The target is a YdhG-like domain-containing protein from Micrococcaceae.

Target sequence: MLHTSNRQPLVDRKQGAPVATIKGTTLEEYLGKVPAELADRVAALHGALARALPEARVEIKWGQPAFVDTTILISYAAYTRHINLYTTLSSRAALAEAGDLAGFTTGKGSIQLPHDDPLPLELITRIAAARAAEYREHHVLWRS

Starting nanobody, numbered sequentially along the chain: EVQLVESGGGLVQAGGSLRLSCVASGITLSLYRLAWYRQPPGNERDWVATIGRSSIKYADSVKGRFTVSRDNAKNTLYLQMNSLEPEDTATYYCWDQFYNIWGQGTLVTVSS

Computed backbone of the complex, before any changes:
Amino acid sequence: MLHTSNRQPLVDRKQGAPVATIKGTTLEEYLGKVPAELADRVAALHGALARALPEARVEIKWGQPAFVDTTILISYAAYTRHINLYTTLSSRAALAEAGDLAGFTTGKGSIQLPHDDPLPLELITRIAAARAAEYREHHVLWRS
Amino acid sequence: EVQLVESGGGLVQAGGSLRLSCVASGITLSLYRLAWYRQPPGNERDWVATIGRSSIKYADSVKGRFTVSRDNAKNTLYLQMNSLEPEDTATYYCWDQFYNIWGQGTLVTVSS
Repeated sequence: MLHTSNRQPLVDRKQGAPVATIKGTTLEEYLGKVPAELADRVAALHGALARALPEARVEIKWGQPAFVDTTILISYAAYTRHINLYTTLSSRAALAEAGDLAGFTTGKGSIQLPHDDPLPLELITRIAAARAAEYREHHVLWRS
Repeated sequence: EVQLVESGGGLVQAGGSLRLSCVASGITLSLYRLAWYRQPPGNERDWVATIGRSSIKYADSVKGRFTVSRDNAKNTLYLQMNSLEPEDTATYYCWDQFYNIWGQGTLVTVSS
């Protein structure tokens, strides 16, 4: 059974060291740990995801916020210098083929959003919509 | 359970002022991003203003006339509405972005 993600705190593979991330057991605990200077950025990311996933519930999974139906649809984690956005590789394949992800550091299911760059809200919205569509149309569950 | 309850709506003359309240339970308002929306009769909900932890933004149609604020001790969000116009007539809602929770709304009627 591989439909649930077991993603530990991500390690930047090029640098080899764990990067500290915010963890909480509830959304309120998580938000309370977000530094004030990142709070509006986290809210903007969250809002774009919520708008793209209006029927999803917000839960904490592995210490980080997730948009959930019968399975995780999308999740994110705030780090010191970036936010990781987590989705399935399958849901973003067309965006990757078109080159829309070329400027981003990506991993298996992750896209790094550096705090020093503008938050790409239109791309984030398209990523979330693609994941929702694959789940709704093809019943693709969450995978690591 | 997260709840948002608006109050303070009513009938007011054009040019007048009104203060709306949104009392929250189940969340600590200062940690969350909240907004005021309004729904004019027969129309969709329109964004009015947003308050985050470090920023406040307003729709162009209300800038300079409306002020959003927060009283953390009372866990209450406010919308101060000045220089009201008949076009401001609507049901006003507060909304929490993180849980996507709406209040029940409070009606504001601005008479000419």

All structures and binding effects here are computed, and it would take experiments to confirm them.

What does I27R do in the nanobody's CDR1?

Result: The mutant ranks lower than its parent, the starting design. The model cannot confidently place either on the target, so contacts offer no explanation. The starting design remains the parent.

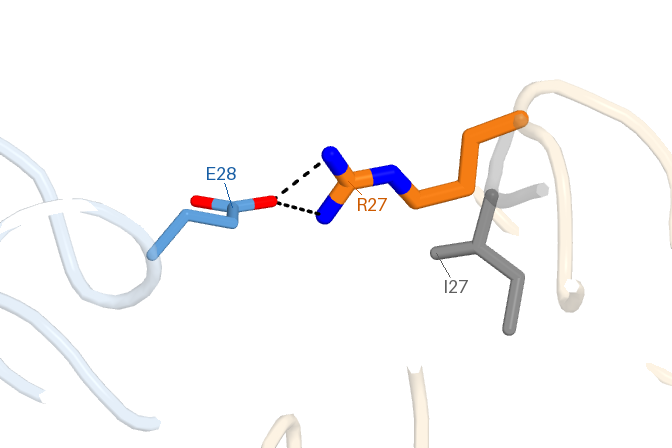
I27R near target E28, with the old binder overlaid on the new pose; in close-ups, old side chains are gray, new ones orange and target residues blue. These views use one predicted model apiece and draw its polar contacts as dashes; the text counts only contacts that most of the models share.

What happens with Y32F in CDR1, I56T in CDR2 and N100I in CDR3 together?

Result: The trio is predicted to improve binding greatly and becomes the parent. A defined pose emerges, with binder F32 against E28 and L31 on a target helix. Binder I100 rests on the target's A50, P54, A56, V58 and F67, a nonpolar patch that should suit isoleucine better than asparagine. Binder T56 makes no consistent contact. This mutant alone cannot apportion the credit.

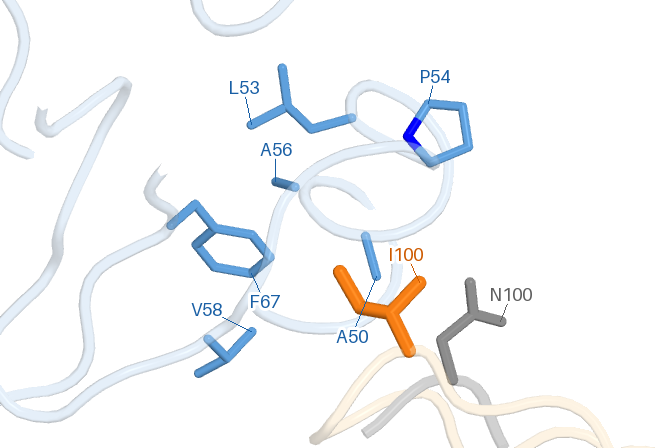
N100I amid target A50, L53, P54, A56, V58 and F67.

How does I27P in CDR1 fare alongside F98Y and Y99L in CDR3?

Result: This mutant is far less likely to bind, by the model, and is dropped. In the parent, I27 only grazes target E28 and Y99 leans on target L27. Binder F98 lies against the target's L31, A43 and H46, with a backbone hydrogen bond to H46. The mutant has no reliable pose, and any of its mutations could be responsible.

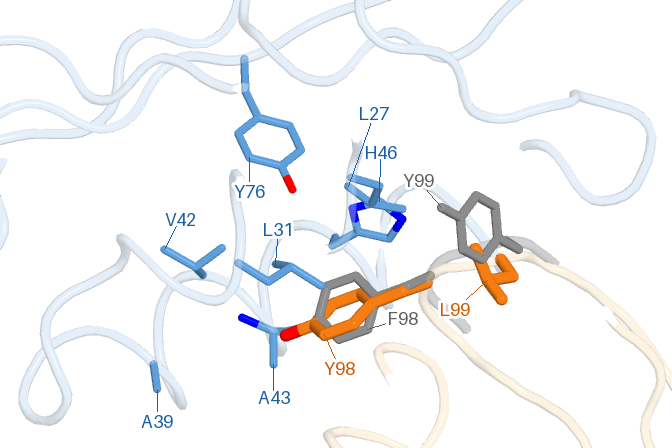
F98Y and Y99L overlaid on the parent's pose, near target L27, L31, A43 and H46.

Does S54T in CDR2 make a difference?

Result: It ranks about level with the parent, which keeps S54. Serine and threonine both hydrogen-bond to target D40, so the shared hydroxyl seems to matter more than the added methyl.

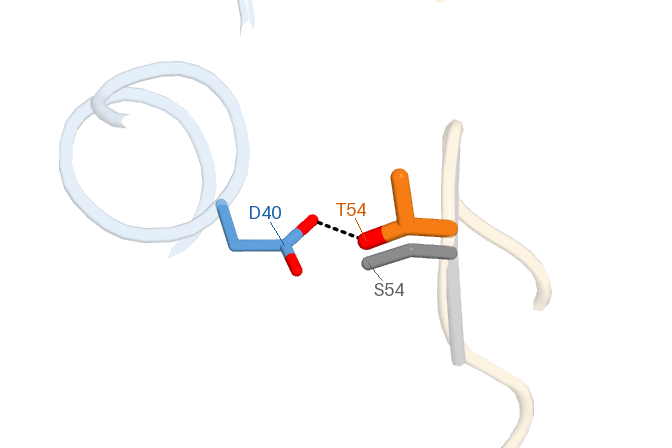
S54T beside target D40.

What about R53A, one position earlier?

Result: The mutation is predicted to impair binding severely, so R53 stays. The arginine lies against target A39, and with alanine the model finds no convincing pose. A lone methyl probably cannot replace the long side chain's reach.

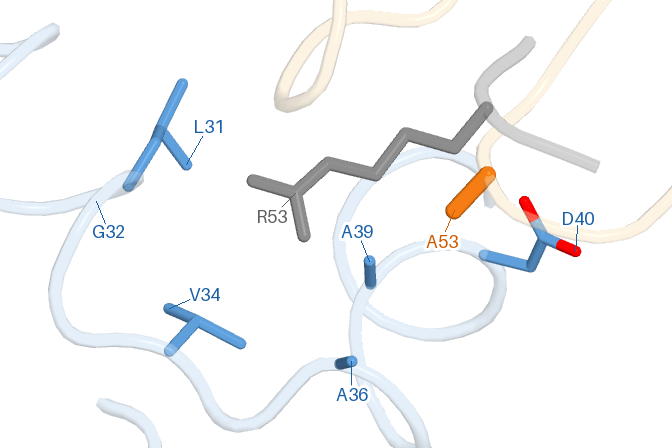
R53A near target L31, V34, A36, A39 and D40.

What does reversing one earlier mutation, with F32Y, reveal?

Result: The revertant underperforms badly in silico and is set aside. Binder F32 sits against target E28 and L31, whereas tyrosine leaves the pose uncertain. The only difference is a hydroxyl, which may be too bulky or too costly to bury here. This supports a role for Y32F in the earlier gain.

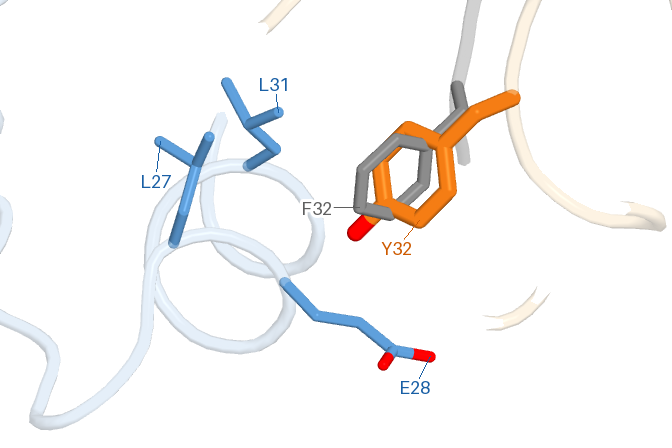
F32Y beside target L27, E28 and L31.

How does W95Y, at the base of CDR3, compare?

Result: It outperforms the parent in silico and takes its place. The tryptophan rested on target A50, which the tyrosine only brushes. Meanwhile, binder R53 gains a hydrogen bond to the backbone of target V34. The smaller ring may let the nanobody settle more comfortably.

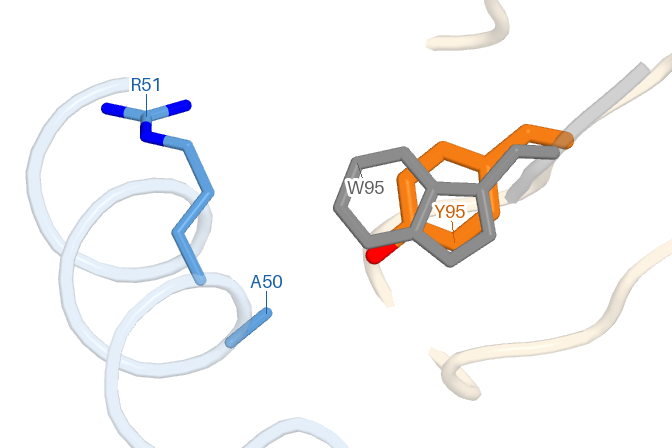
W95Y near target A50 and R51.

What if R33G removes a CDR1 side chain altogether?

Result: The mutant is more likely to bind, by the model, and is carried forward. Binder R33 touched target A43, while glycine has no lasting contact. However, the binder's L31 now meets the target's E28 and L31. Removing bulk plausibly lets CDR1 sit closer to their helix.

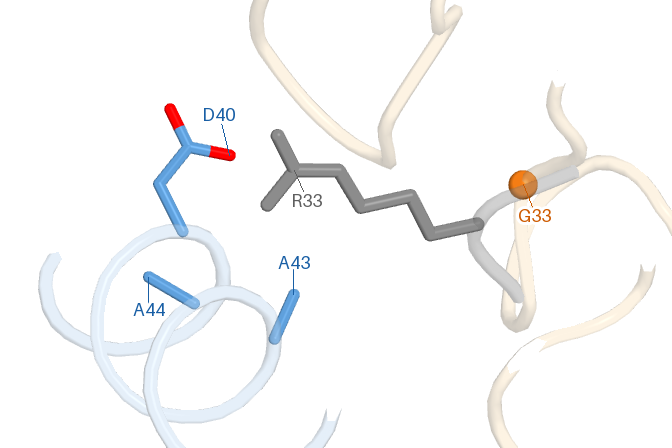
R33G near target D40, A43 and A44.

What comes of restoring the original asparagine with I100N?

Result: This mutant ranks far lower, and I100 is retained. Asparagine still touches target A50 and hydrogen-bonds to its backbone, but gives up isoleucine's contacts with target P54, V58 and F67. Binder R53 and S55 gain backbone hydrogen bonds to target D40, while binder Q97 loses one to target H46. The new polar contacts apparently cannot compensate for uncovering the nonpolar patch.

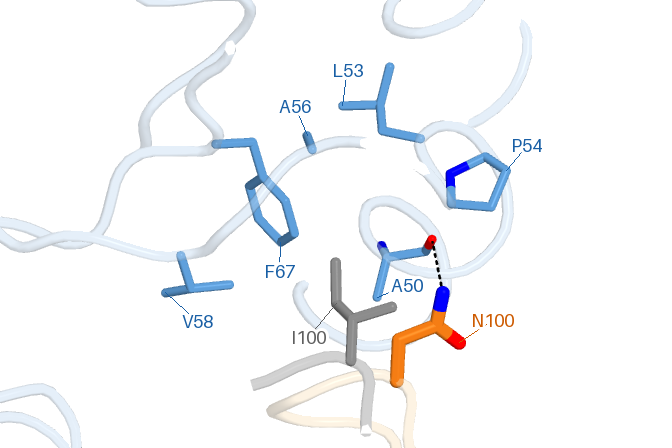
I100N amid target A50, P54, V58 and F67.

What is the combined effect of S55T in CDR2 with Q97Y and F98H in CDR3?

Result: The set is predicted to impair binding sharply, leaving the parent in place. Binder S55 had hydrogen-bonded to target D40. Binder Q97 had bonded to the backbone of target A43, touched target G47 and, like F98, made a backbone hydrogen bond to target H46. No trustworthy pose remains, and the blame cannot be divided.

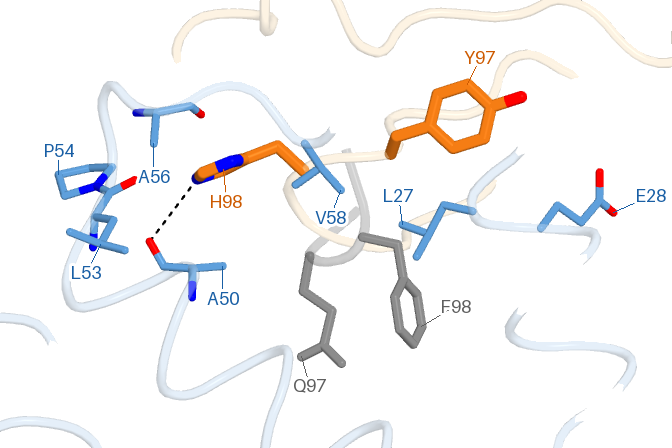
F98H and Q97Y, shown with target L27, E28, A50, P54 and V58.

What does F98V do by itself?

Result: It underperforms heavily in silico and is not kept. With valine, the model can no longer place the nanobody with confidence. Valine is nonpolar too, but probably too short to span the target's L31, A43 and H46 as the ring does.

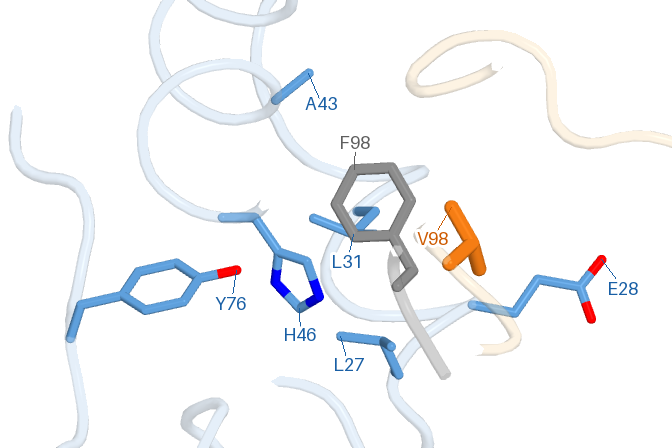
F98V near target L31, A43, H46 and Y76.

And a long, charged side chain there, with F98R?

Result: The mutant is much less likely to bind, by the model, so F98 stays. Arginine forms a salt bridge with target E28, still touches target L31 and keeps the backbone bond to target H46. But it no longer packs against target A43 or H46, and the pose moves. Binder T28 loses its hydrogen bond to target E28, and binder L31 leaves target E28 and L31. The ring's fit seems worth more than a charge pair.

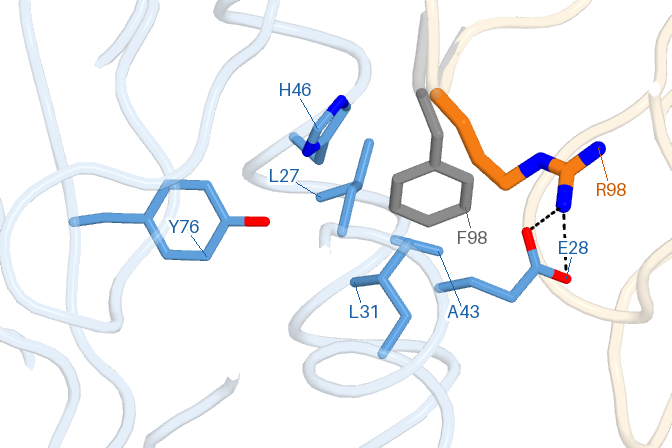
F98R near target E28, L31, A43 and H46.

How does S55W play out in CDR2?

Result: It ranks lower than the parent, which stands. Tryptophan hydrogen-bonds to target D40, as serine did, and also lies against it, while binder I100 picks up target A56. Yet binder S54 loses its bond to target D40, and binder R53 its bond to the target's V34 backbone. The large ring may disturb its neighbors.

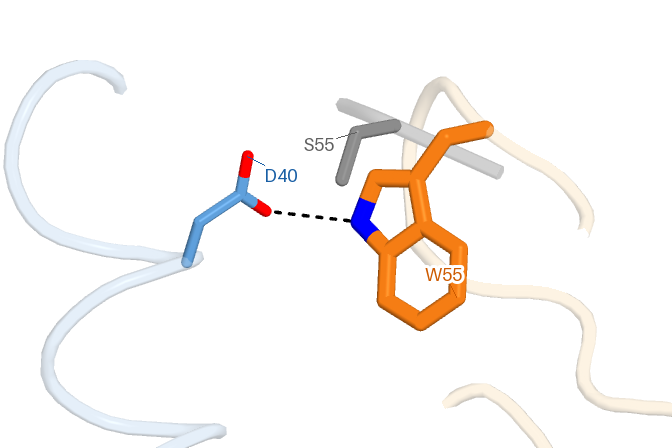
S55W beside target D40.

What about R53K, which keeps the positive charge?

Result: A large drop in binding is predicted, and the parent is unchanged. Binder R53 hydrogen-bonds to the backbone of target L31 and V34; lysine only rests on target A36 and A39. Binder L31 loses the target's E28, L31 and G32, while binder F32 gains target A39 and A43. Charge alone seems insufficient without arginine's branched set of hydrogen-bond donors.

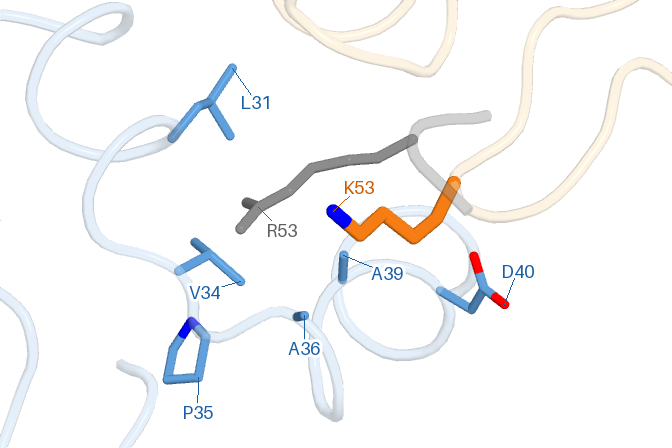
R53K near target L31, V34, A36 and A39.

Where do R53Y, S55T and F98L together lead?

Result: The mutant ranks far below the parent and is discarded. Binder Y53 keeps target A39 but lacks arginine's backbone bonds, and T55 loses serine's bond to target D40. Binder L98 retains target L31 and the H46 backbone bond, without the ring's packing on target A43 and H46. The pose changes, and binder T28 and L31 let go of target E28. No single mutation can be blamed.

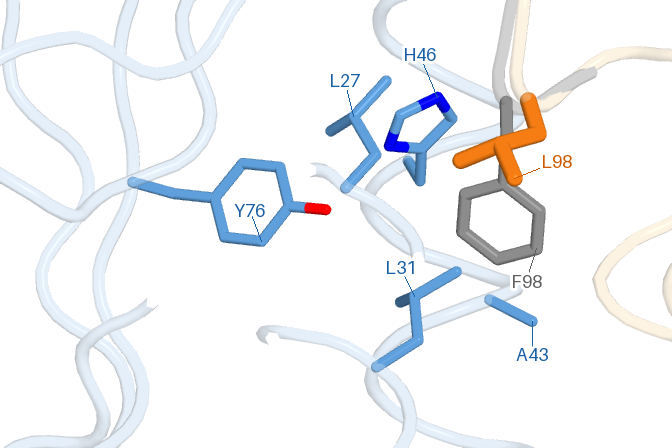
F98L near target L31, A43 and H46.

How do L31Q, R53I and I100F, one in each CDR, fare?

Result: The combination underperforms by a wide margin in silico, and the parent holds. No dependable pose is found. Glutamine makes a nonpolar CDR1 contact polar, isoleucine cannot offer arginine's side-chain hydrogen bonds, and phenylalanine adds bulk at the target's P54, V58 and F67. Any of these might contribute.

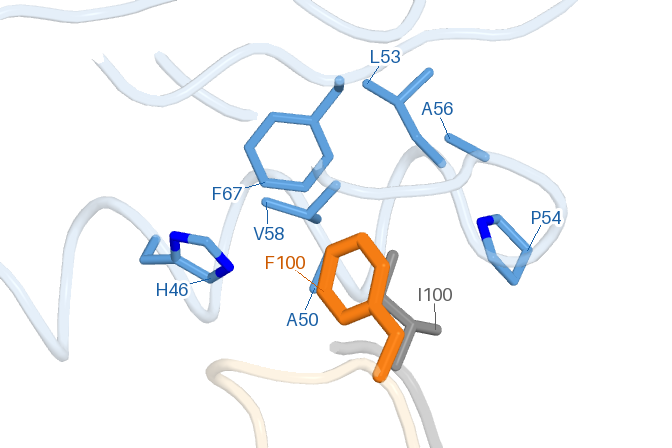
I100F overlaid on the parent's pose, amid target A50, P54, V58 and F67.

What happens when T28K and S54K join F98V?

Result: This mutant is far less likely to bind, by the model, and is not adopted. The lysines replace binder hydroxyls that bonded to target E28 and D40, and the pose becomes uncertain. Since F98V did as much alone, little can be concluded about the lysines.

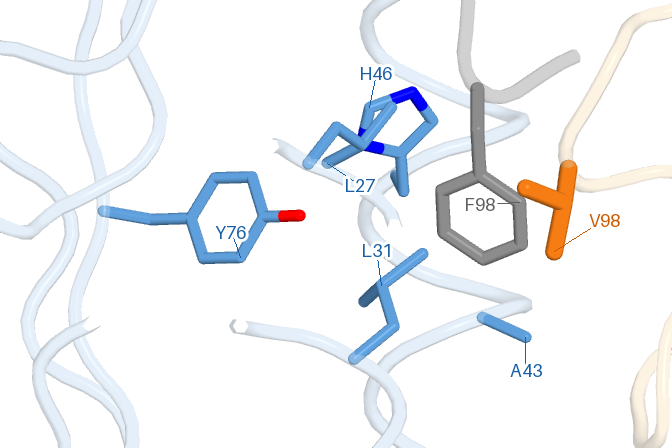
F98V near target L27, L31, A43 and H46.

What does L31F do in CDR1?

Result: It is predicted to impair binding greatly, so leucine stays. Binder L31 fits against the target's E28, L31 and G32, but phenylalanine finds no stable contact. Binder F32 trades target E28 and L31 for A39 and A43, and binder R53 loses its bond to the target's L31 backbone. The ring is probably the wrong shape for this spot.

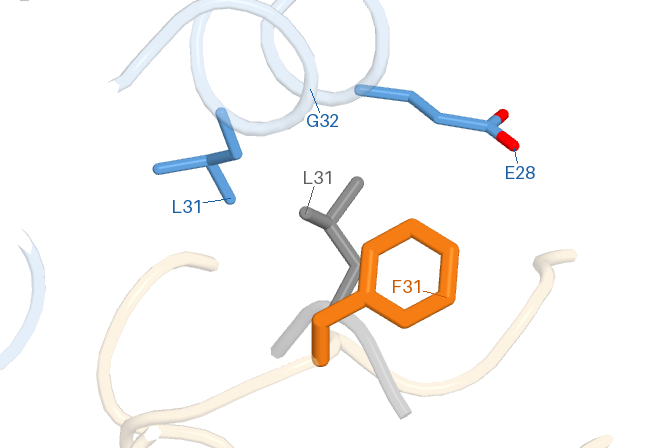
L31F beside target E28, L31 and G32.

The best design overall carries Y32F, R33G, I56T, W95Y and N100I. It ranks far higher than the start and has a confidently predicted interface.

Final sequence: EVQLVESGGGLVQAGGSLRLSCVASGITLSLFGLAWYRQPPGNERDWVATIGRSSTKYADSVKGRFTVSRDNAKNTLYLQMNSLEPEDTATYYCYDQFYIIWGQGTLVTVSS

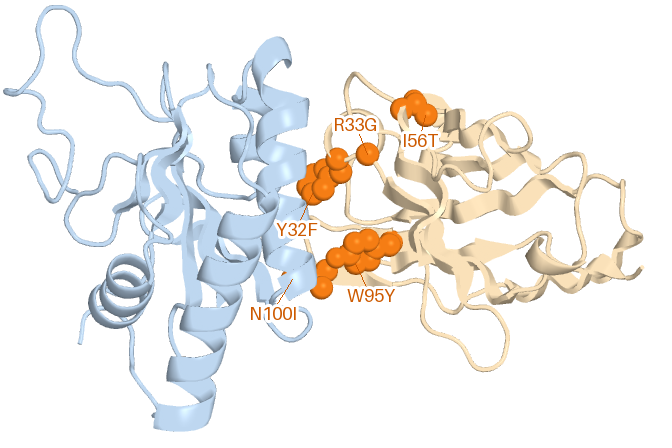
The final complex, with the target pale blue, the binder pale orange and side chains that differ from the start as orange spheres.

For this target, the predictions favor closely fitted nonpolar side chains. On the binder, that means L31 and F32 against the helix bearing target E28 and L31, F98 across target L31, A43 and H46, and I100 on target A50, P54, V58 and F67. Binder Y99 adds contact with target L27.

Polar contacts complete the interface. Binder R53 reaches the target backbone at L31 and V34, and small hydroxyl residues at binder 54 and 55 meet target D40, with serine or threonine acceptable at 54. Binder T28 bonds to target E28 and Q97 to target A43 and H46, though neither was changed alone.

The predictions also favor less bulk at binder 33 and 95, as glycine and tyrosine. They argue against a larger ring at 31 or 55, a ring hydroxyl at 32, asparagine at 100, and every replacement tried for R53 or F98, even one that adds a salt bridge.